# Fitting a minibinder to an EthD domain

The surface this binder covers combines a helical stretch, a loop and a patch of strand, with hydrophobic side chains lying among polar and charged ones. It belongs to an EthD domain-containing protein from Flavobacteriaceae. None of these binders has been made or assayed, so all structures and outcomes are computed.

Target sequence: MVKYLTFAKRKDGMSHEDFAHYYANQHTPLCVELLPILKKCTIRRNFLLGNQIIYPQDFSGELEYDVVTESIWSDPKDFNQFLEDINNTEIQAKINEDEKNLFKPGSIRVVMVEVSEHKNE

Starting binder, 94 residues: NAIADLLLALFFLYFGISQLDTLVDAGGAITRDEFEEQLDRLEERVDRAAERLEEARDDGDGDDDDAYDRIGAQLDLYRRQLDRIAERFEEQNQ

The predicted pose of the binder on its target:
């Protein structure tokens, strides 16, 4: 299994609702269209509810991110195929251009993760 | 294996170059010191990936030459992209 997290903040002037709608219905479908191997990837978008911060209760700032997206590849061979497919400047340019429609410039962080899971059975 | 590691390095470079490009395109979103630091890091990573590519190519028996050629071409394109990003930064910060 290969998993990474993508952190991003919505662009200025975009509501949370419009951001979530665009990401789910425009941006991700475009990426899948350009890179069909992404149908093998489980993509989970976790939109942070900045008005429901549980802790600290006196938080006075704005959260650094609006979304944490999980990308999960069950088979590492499919991830390797994705690495080959995204190595295409025309595809990269189209994805990067669309990112300007929803993400704050320079806000994206991507980090590989090691998963530790606790199942209570 | 060497090819999988090199492709992963290209993936990381893609994100780094994309984010620097977006910051420059936005205008005023990055200081000169921040820009120069990020540009230097990205250029160093491109150079290291190119060194790793040549080491992998020298150690191989030629079976993977097409894959190495594609990786090399992409590194050349990334270097040209970084040059263009730097030119745009200078135009905006006169």
């Amino acid at each position: 299994m290969v998993k990474y997290l993508t952190f991003a903040k919505r662009k200025d002037g975009m509501s949370h609702e419009d951001f979530a709608h665009y990401y789910a219905n425009q941006h991700t479908p475009l990426c899948v269209e350009l890179l069909p191997i992404l149908k093998k990837c489980t993509i989970r978008r976790n939109f942070l509810l900045g008005n429901q911060i549980i802790y600290p209760q006196d938080f006075s700032g704005e959260l650094e991110y609006d979304v944490v997206t999980e990308s999960i590849w069950s088979d590492p061979k499919d991830f390797n195929q994705f690495l080959e497919d995204i190595n295409n400047t025309e595809i990269q340019a189209k994805i990067n251009e669309d990112e300007k429609n929803l993400f704050k410039p320079g806000s994206i962080r991507v980090v590989m993760v090691e998963v530790s899971e606790h199942k209570n059975e | 294996n060497a090819i999988a590691d090199l492709l992963l390095a290209l993936f990381f470079l893609y994100f780094g170059i994309s984010q620097l490009d977006t910051l420059v395109d936005a205008g005023g979103a990055i200081t000169r010191d921040e820009f120069e630091e990020q540009l230097d890091r990205l250029e160093e990573r491109v150079d290291r990936a190119a060194e790793r590519l040549e080491e992998a190519r020298d150690d191989g028996d030629g079976d993977d030459d097409d894959a190495y050629d594609r990786i090399g071409a992409q590194l050349d394109l990334y270097r040209r992209q970084l040059d263009r990003i730097a030119e745009r930064f200078e135009e905006q910060n006169q």

The binder lays helix 1 across this surface, with helix 3 touching one edge. Each variant is compared with the parent sequence, meaning the best design so far. Edits always refer to binder residues, and their partners are marked as the target's.

## Along helix 1

Q: Is Ala4→Leu/Gln19→Leu/Arg70→Leu predicted to enhance affinity, reduce it or leave it alone?

A: It is predicted to reduce it. Gln19 hydrogen-bonds to the backbone of target Ile108, which leucine's side chain cannot do, and Leu19 rests on target Gly106 instead. That loss may outweigh Leu4's new packing on target Asn80. Position 70, on helix 3, remains marginal.

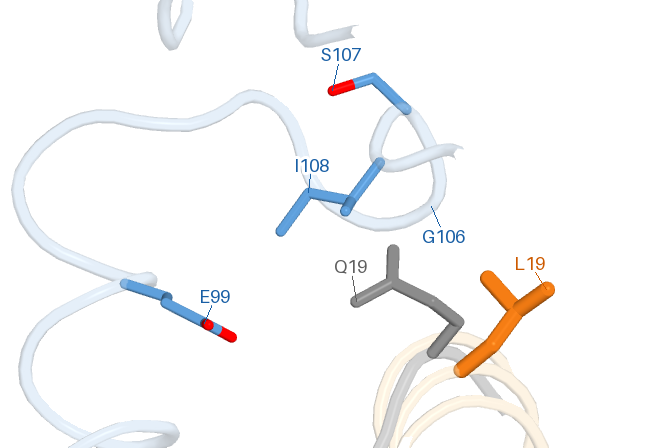
Gln19→Leu near target Gly106 and Ile108, with the old side chain gray, the new one orange and target residues blue. Dashes in these pictures mark polar contacts in a single prediction; a bond that most other predictions lack is treated as absent in the text.

Q: What is the expected outcome of Leu7→Arg/Leu8→Trp/Ala26→Phe?

A: Probably much weaker binding. Arg7 gains a salt bridge with target Glu84, and Phe26 reaches target Lys100, but Trp8 trades target Leu83 for Met112. Hydrogen bonds to target Asn96 and Ile108 disappear, suggesting that the added bulk unseats the helix.

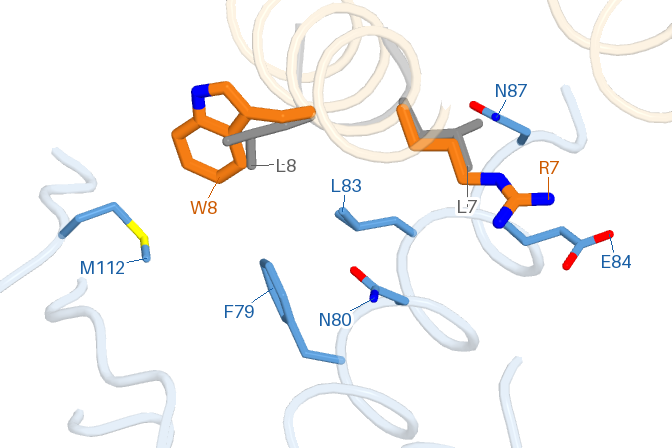
Leu7→Arg/Leu8→Trp with target Phe79, Leu83, Glu84 and Met112.

Q: True or false: would Leu7→Ile/Leu23→Ile outperform the parent sequence?

A: False, it is predicted to fall far short. Ile7 keeps target Leu83 but loses Glu84, while Ile23 still meets target Gly106. Gln19's hydrogen bond also goes. Isoleucine branches close to the backbone and may fit this helix less well than leucine.

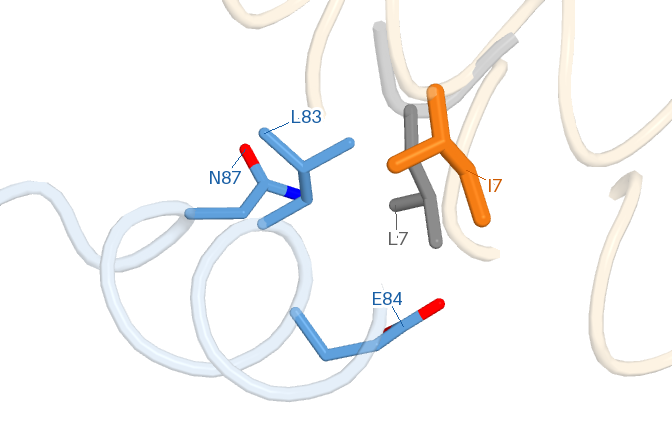
Leu7→Ile with target Leu83 and Glu84.

Q: Does Leu7→Asp/Leu10→Ala/Tyr14→Ile raise predicted binding?

A: It doesn't; it lowers it sharply, and the binder cannot be placed reliably. Plausibly, Asp7 brings a negative charge too near target Glu84, and Ile14 cannot replace tyrosine's hydrogen bond to target Asn96. Leu10 only grazes target Asn87 in the parent sequence.

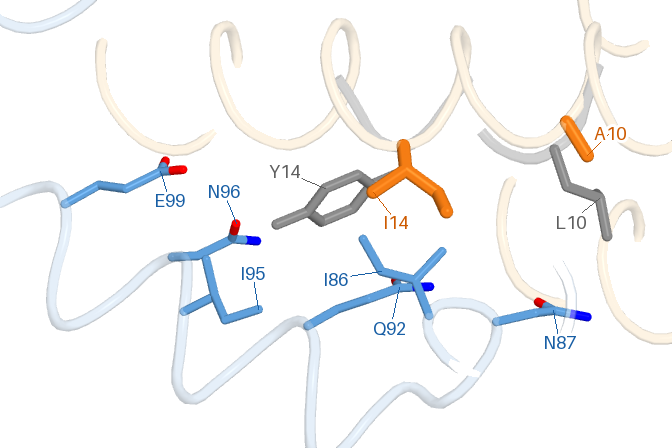
Tyr14→Ile/Leu10→Ala with target Ile86, Asn87, Gln92 and Asn96.

Q: Could Leu10→Tyr/Gln19→Met/Ala26→Ile boost affinity?

A: No, it likely reduces it greatly, leaving no trustworthy model of the complex. Methionine lacks the amide that bonds to target Ile108, and larger side chains might crowd target Asn87 and Pro105, but the cause is uncertain.

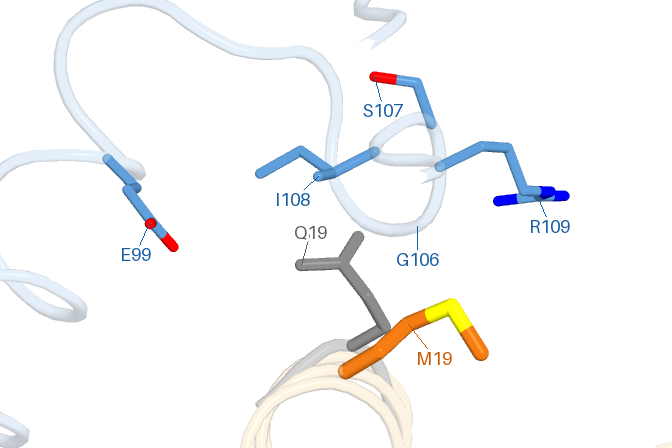
Gln19→Met with target Gly106, Ser107 and Ile108.

## Helix 3 and the neighboring face of helix 1

Q: Does Leu77→Gln/Tyr78→Phe strengthen binding?

A: No, predicted binding stays about the same. Removing Tyr78's hydroxyl ends its hydrogen bond to target Gln92, while Gln77 settles against target Thr89. Either that bond matters little, or gains such as Thr22's new bond to target Gly106 offset it. The parent sequence stays.

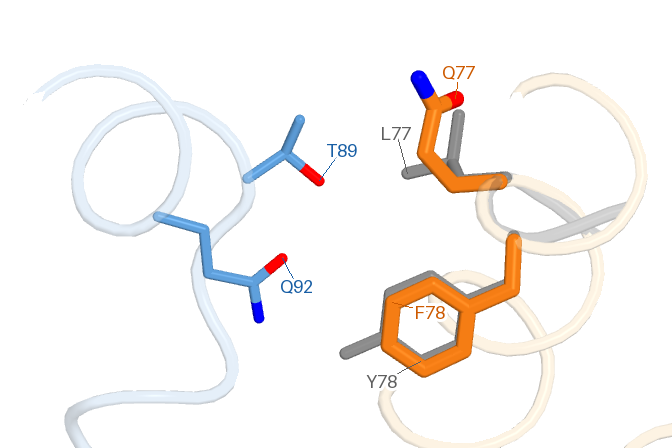
Tyr78→Phe/Leu77→Gln with target Thr89 and Gln92.

Q: How should we categorise Leu7→Trp/Ala26→Ser/Gln81→Arg?

A: As affinity-reducing, by prediction. Trp7 extends leucine's contacts to target Asn87, Ser26 stays on target Pro105, and Arg81 bonds to target Asn96. Gln19 loses its bond to target Ile108, however, so gains in one place may disturb the fit in another.

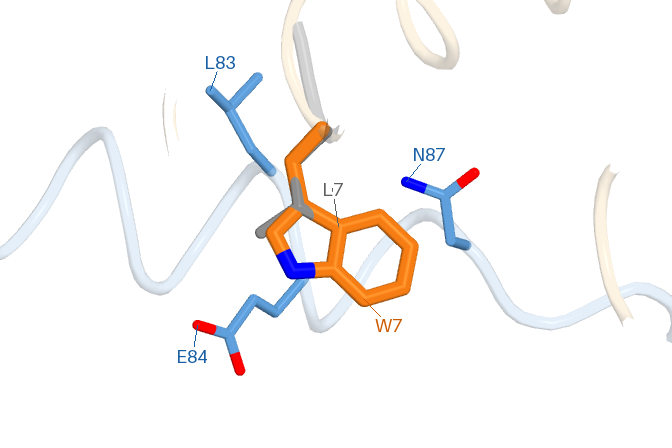
Leu7→Trp with target Leu83, Glu84 and Asn87.

Q: What should we expect from Phe11→Ile/Leu77→Phe?

A: Probably greatly diminished binding. Phe11 sits against target Phe82, Leu83 and Ile86, and the smaller isoleucine misses Phe82. Leu8 and Phe12 also shed hydrophobic contacts. Phe77's packing on target Thr89 and several new hydrogen bonds apparently cannot compensate.

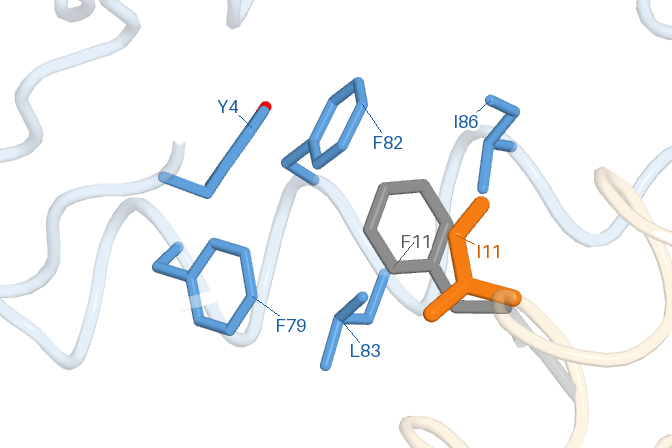
Phe11→Ile with target Phe82, Leu83 and Ile86.

Q: True or false: would Tyr14→Leu/Gln74→Tyr beat the parent sequence?

A: False, it is expected to do far worse. Leu14 retains target Ile86 and Gln92 but loses both packing and hydrogen bonding with Asn96. Tyr74 lies on target Asn87 just as glutamine does, making position 14 the likelier cause.

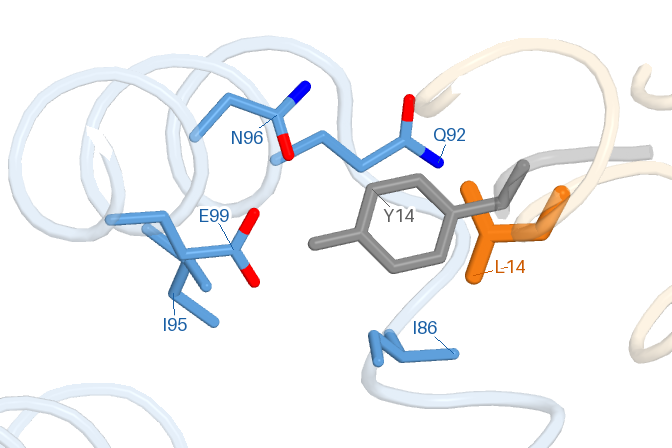
Tyr14→Leu with target Ile86, Gln92 and Asn96.

Q: Does Leu10→Tyr/Gln74→Leu raise binding?

A: It doesn't; predicted binding drops steeply. Leu74 keeps target Asn87, but Tyr10 finds no stable partner. Leu8 leaves target Leu83, Phe11 leaves target Ile86, and Tyr14's hydrogen bond breaks, which suggests that helix 1 shifts.

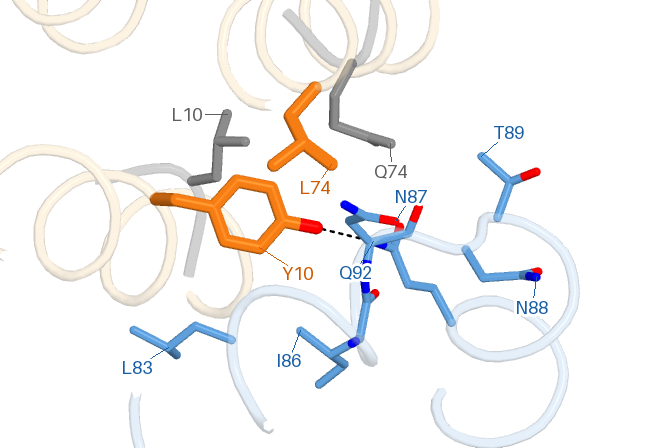
Gln74→Leu/Leu10→Tyr with target Ile86, Asn87 and Gln92.

Q: Could Leu8→Ser/Tyr14→Met/Tyr78→Thr improve affinity?

A: No, a large loss is likely, and the binder's placement becomes uncertain. Small, polar serine would poorly cover target Phe79 and Leu83. The tyrosines that bond to target Asn96 and Gln92 vanish too, so the blame cannot be divided.

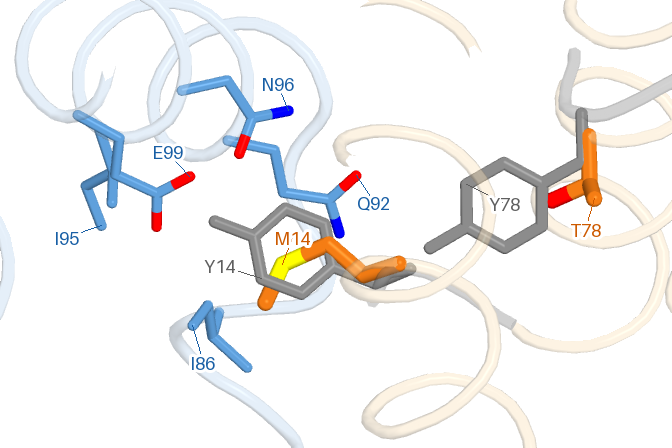
Tyr14→Met/Tyr78→Thr with target Ile86, Gln92 and Asn96.

Q: Does Ala4→Glu/Gln74→Glu strengthen binding?

A: No, modelled binding gets weaker. Glu4 adds a hydrogen bond to target Asn80, and Glu74 adds one to target Gln92 while keeping Asn87. These contacts do not explain the decline, though pulling charged groups out of water may be costly.

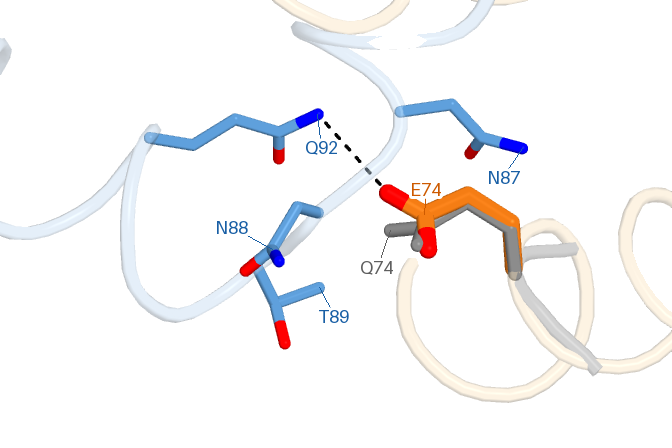
Gln74→Glu with target Asn87 and Gln92.

## The target's loop, strand and helical rim

Q: Is Phe15→Arg/Gln19→Asn affinity-enhancing, affinity-reducing or neutral?

A: Affinity-enhancing, by prediction. Arg15 keeps phenylalanine's contact with target Val110, adds Ile108 and forms a salt bridge with Glu99. Its long stem and charged tip seem suited to this mixed surface. The shorter Asn19 preserves the backbone bond to target Ile108 and also packs on Gly106. Both edits enter the parent sequence, their separate contributions unknown.

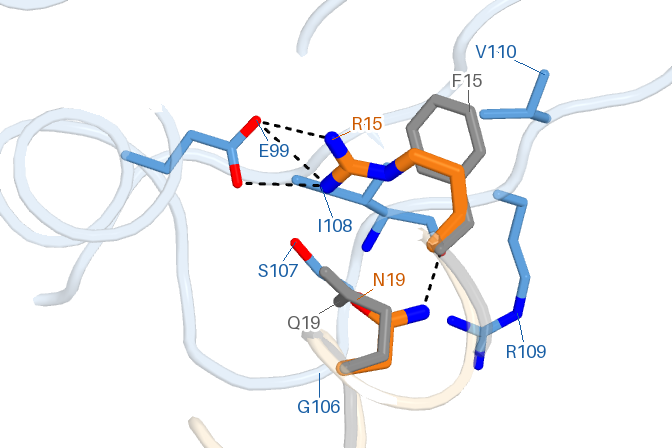
Gln19→Asn/Phe15→Arg with target Glu99, Gly106, Ile108 and Val110.

Q: What is the expected outcome of Phe11→Ile/Arg15→Phe/Gln74→His?

A: Probably much poorer binding. Ile11 again misses target Phe82, Phe15 gives up target Glu99 and Ile108, and Tyr14's bond to target Asn96 breaks. His74 stays on target Asn87, so the damage seems to lie along helix 1.

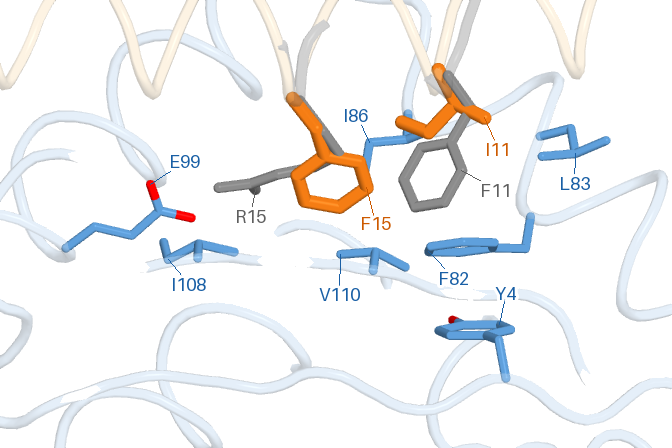
Phe11→Ile/Arg15→Phe with target Phe82, Glu99, Ile108 and Val110.

Q: True or false: would Leu10→Phe/Asn19→His outperform the parent sequence?

A: False, it is predicted to underperform. Phe10 merely brushes target Asn87, as leucine does. His19 keeps target Gly106 but loses Ile108 and its backbone bond, perhaps because a ring cannot match the amide's geometry.

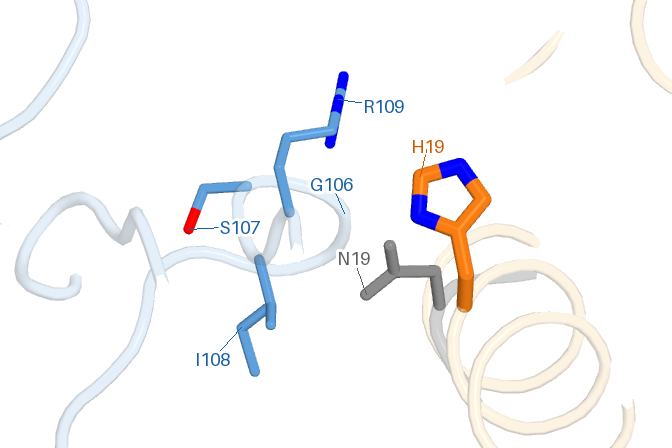
Asn19→His with target Gly106 and Ile108.

Q: Does Phe12→Leu/Leu23→Phe/Gln74→Asn raise binding?

A: It doesn't; expected binding falls heavily. Leu12 loses phenylalanine's hold on target Val110 and Met112, and Phe23 loses target Pro105. Asn74 gains hydrogen bonds to target Asn87, apparently too little to repay the missing hydrophobic packing.

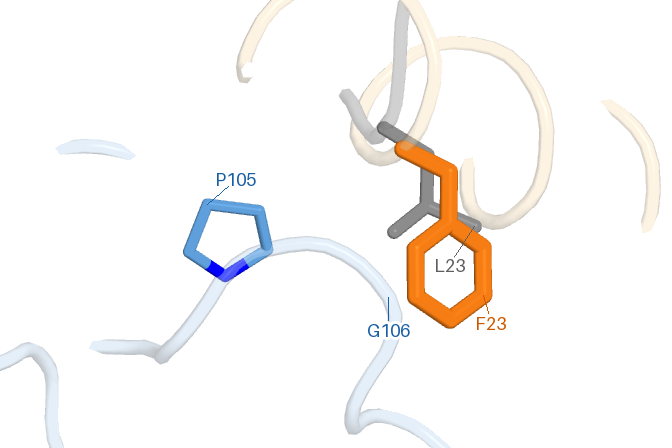
Leu23→Phe with target Pro105 and Gly106.

Q: Could Arg15→Leu/Leu23→Tyr boost affinity?

A: No, it likely reduces it. Tyr23 adds a bond to the backbone of target Gly106, but Leu15 retains only target Val110, and Asn19 lets go of target Ile108. The lost salt bridge and loop contacts probably outweigh the gain.

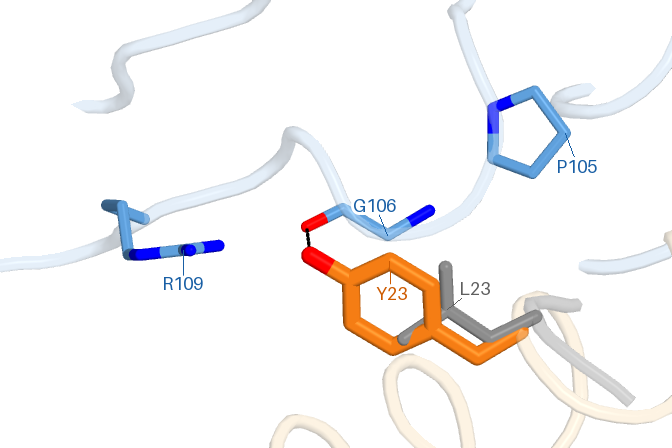
Leu23→Tyr with target Pro105 and Gly106.

Q: Does Arg15→Met/Leu23→Phe strengthen binding?

A: No, predicted binding gets far weaker. Methionine is long but uncharged, so it cannot pair with target Glu99, and it only skims target Ile108 and Val110. Phe23 keeps leucine's partners, yet Asn19 again leaves target Ile108. Either edit could be responsible.

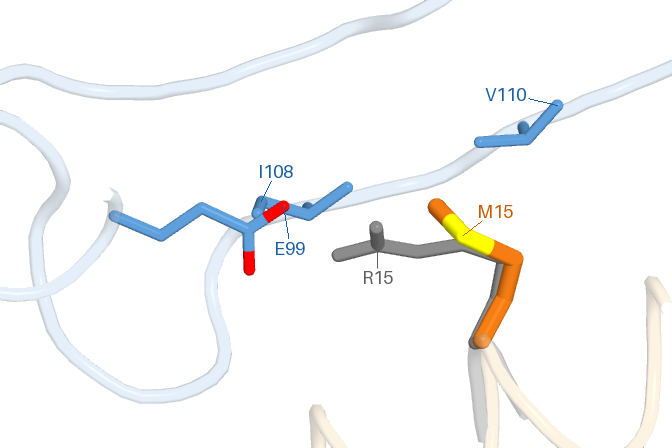
Arg15→Met with target Glu99, Ile108 and Val110.

Q: How should we categorise Tyr14→Trp/Glu54→Arg/Gln74→Lys?

A: As affinity-enhancing, by prediction. Trp14 keeps tyrosine's partners and its bond to target Asn96, while its larger ring reaches target Ile95. Lys74 stays on target Asn87 and adds hydrogen bonds to that residue's backbone and to target Thr89 and Gln92. Position 54, on helix 2, has no lasting target contact before or after. All three edits are kept, and none can be credited alone.

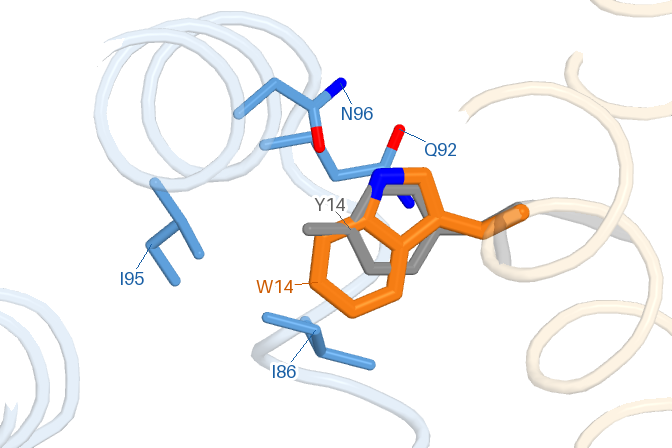
Tyr14→Trp with target Ile86, Gln92, Ile95 and Asn96.

## What this surface asks of a binder

The best design carries Tyr14→Trp/Phe15→Arg/Gln19→Asn/Glu54→Arg/Gln74→Lys. It is predicted to bind far better than the start, with a confidently modelled interface.

Final binder: NAIADLLLALFFLWRGISNLDTLVDAGGAITRDEFEEQLDRLEERVDRAAERLREARDDGDGDDDDAYDRIGAKLDLYRRQLDRIAERFEEQNQ

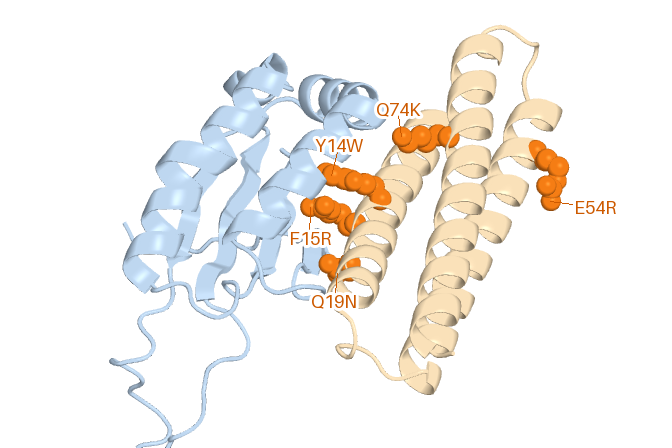
The final complex, with the target pale blue, the binder pale orange and side chains that differ from the start as orange spheres.

The predictions favor a hydrophobic base on helix 1. Binder Leu7 and Leu8 cover target Leu83, Phe11 reaches target Tyr4 and Phe82, and Phe12 covers target Val110 and Met112.

Further along, they favor side chains that both pack and bond: a large aromatic hydrogen-bond donor at 14 for target Asn96, arginine at 15 for target Glu99, and a short amide at 19 for the backbone of target Ile108. Binder Thr22, Leu23 and Ala26 rest on target Pro105, and Asp25 pairs with target Lys100. On helix 3, lysine at 74 appears to suit the polar rim around target Asn87.

Variants fare worse in the models when they replace Leu7 or Leu8, shrink the aromatics at 11, 12 or 14, remove the charge at 15 or the amide at 19, or put rings at 10 or 23. Because every variant combines edits, these are tendencies rather than rules for single positions. Above all, the predictions discourage adding a hydrogen bond at the expense of existing packing or the grip on the target's loop.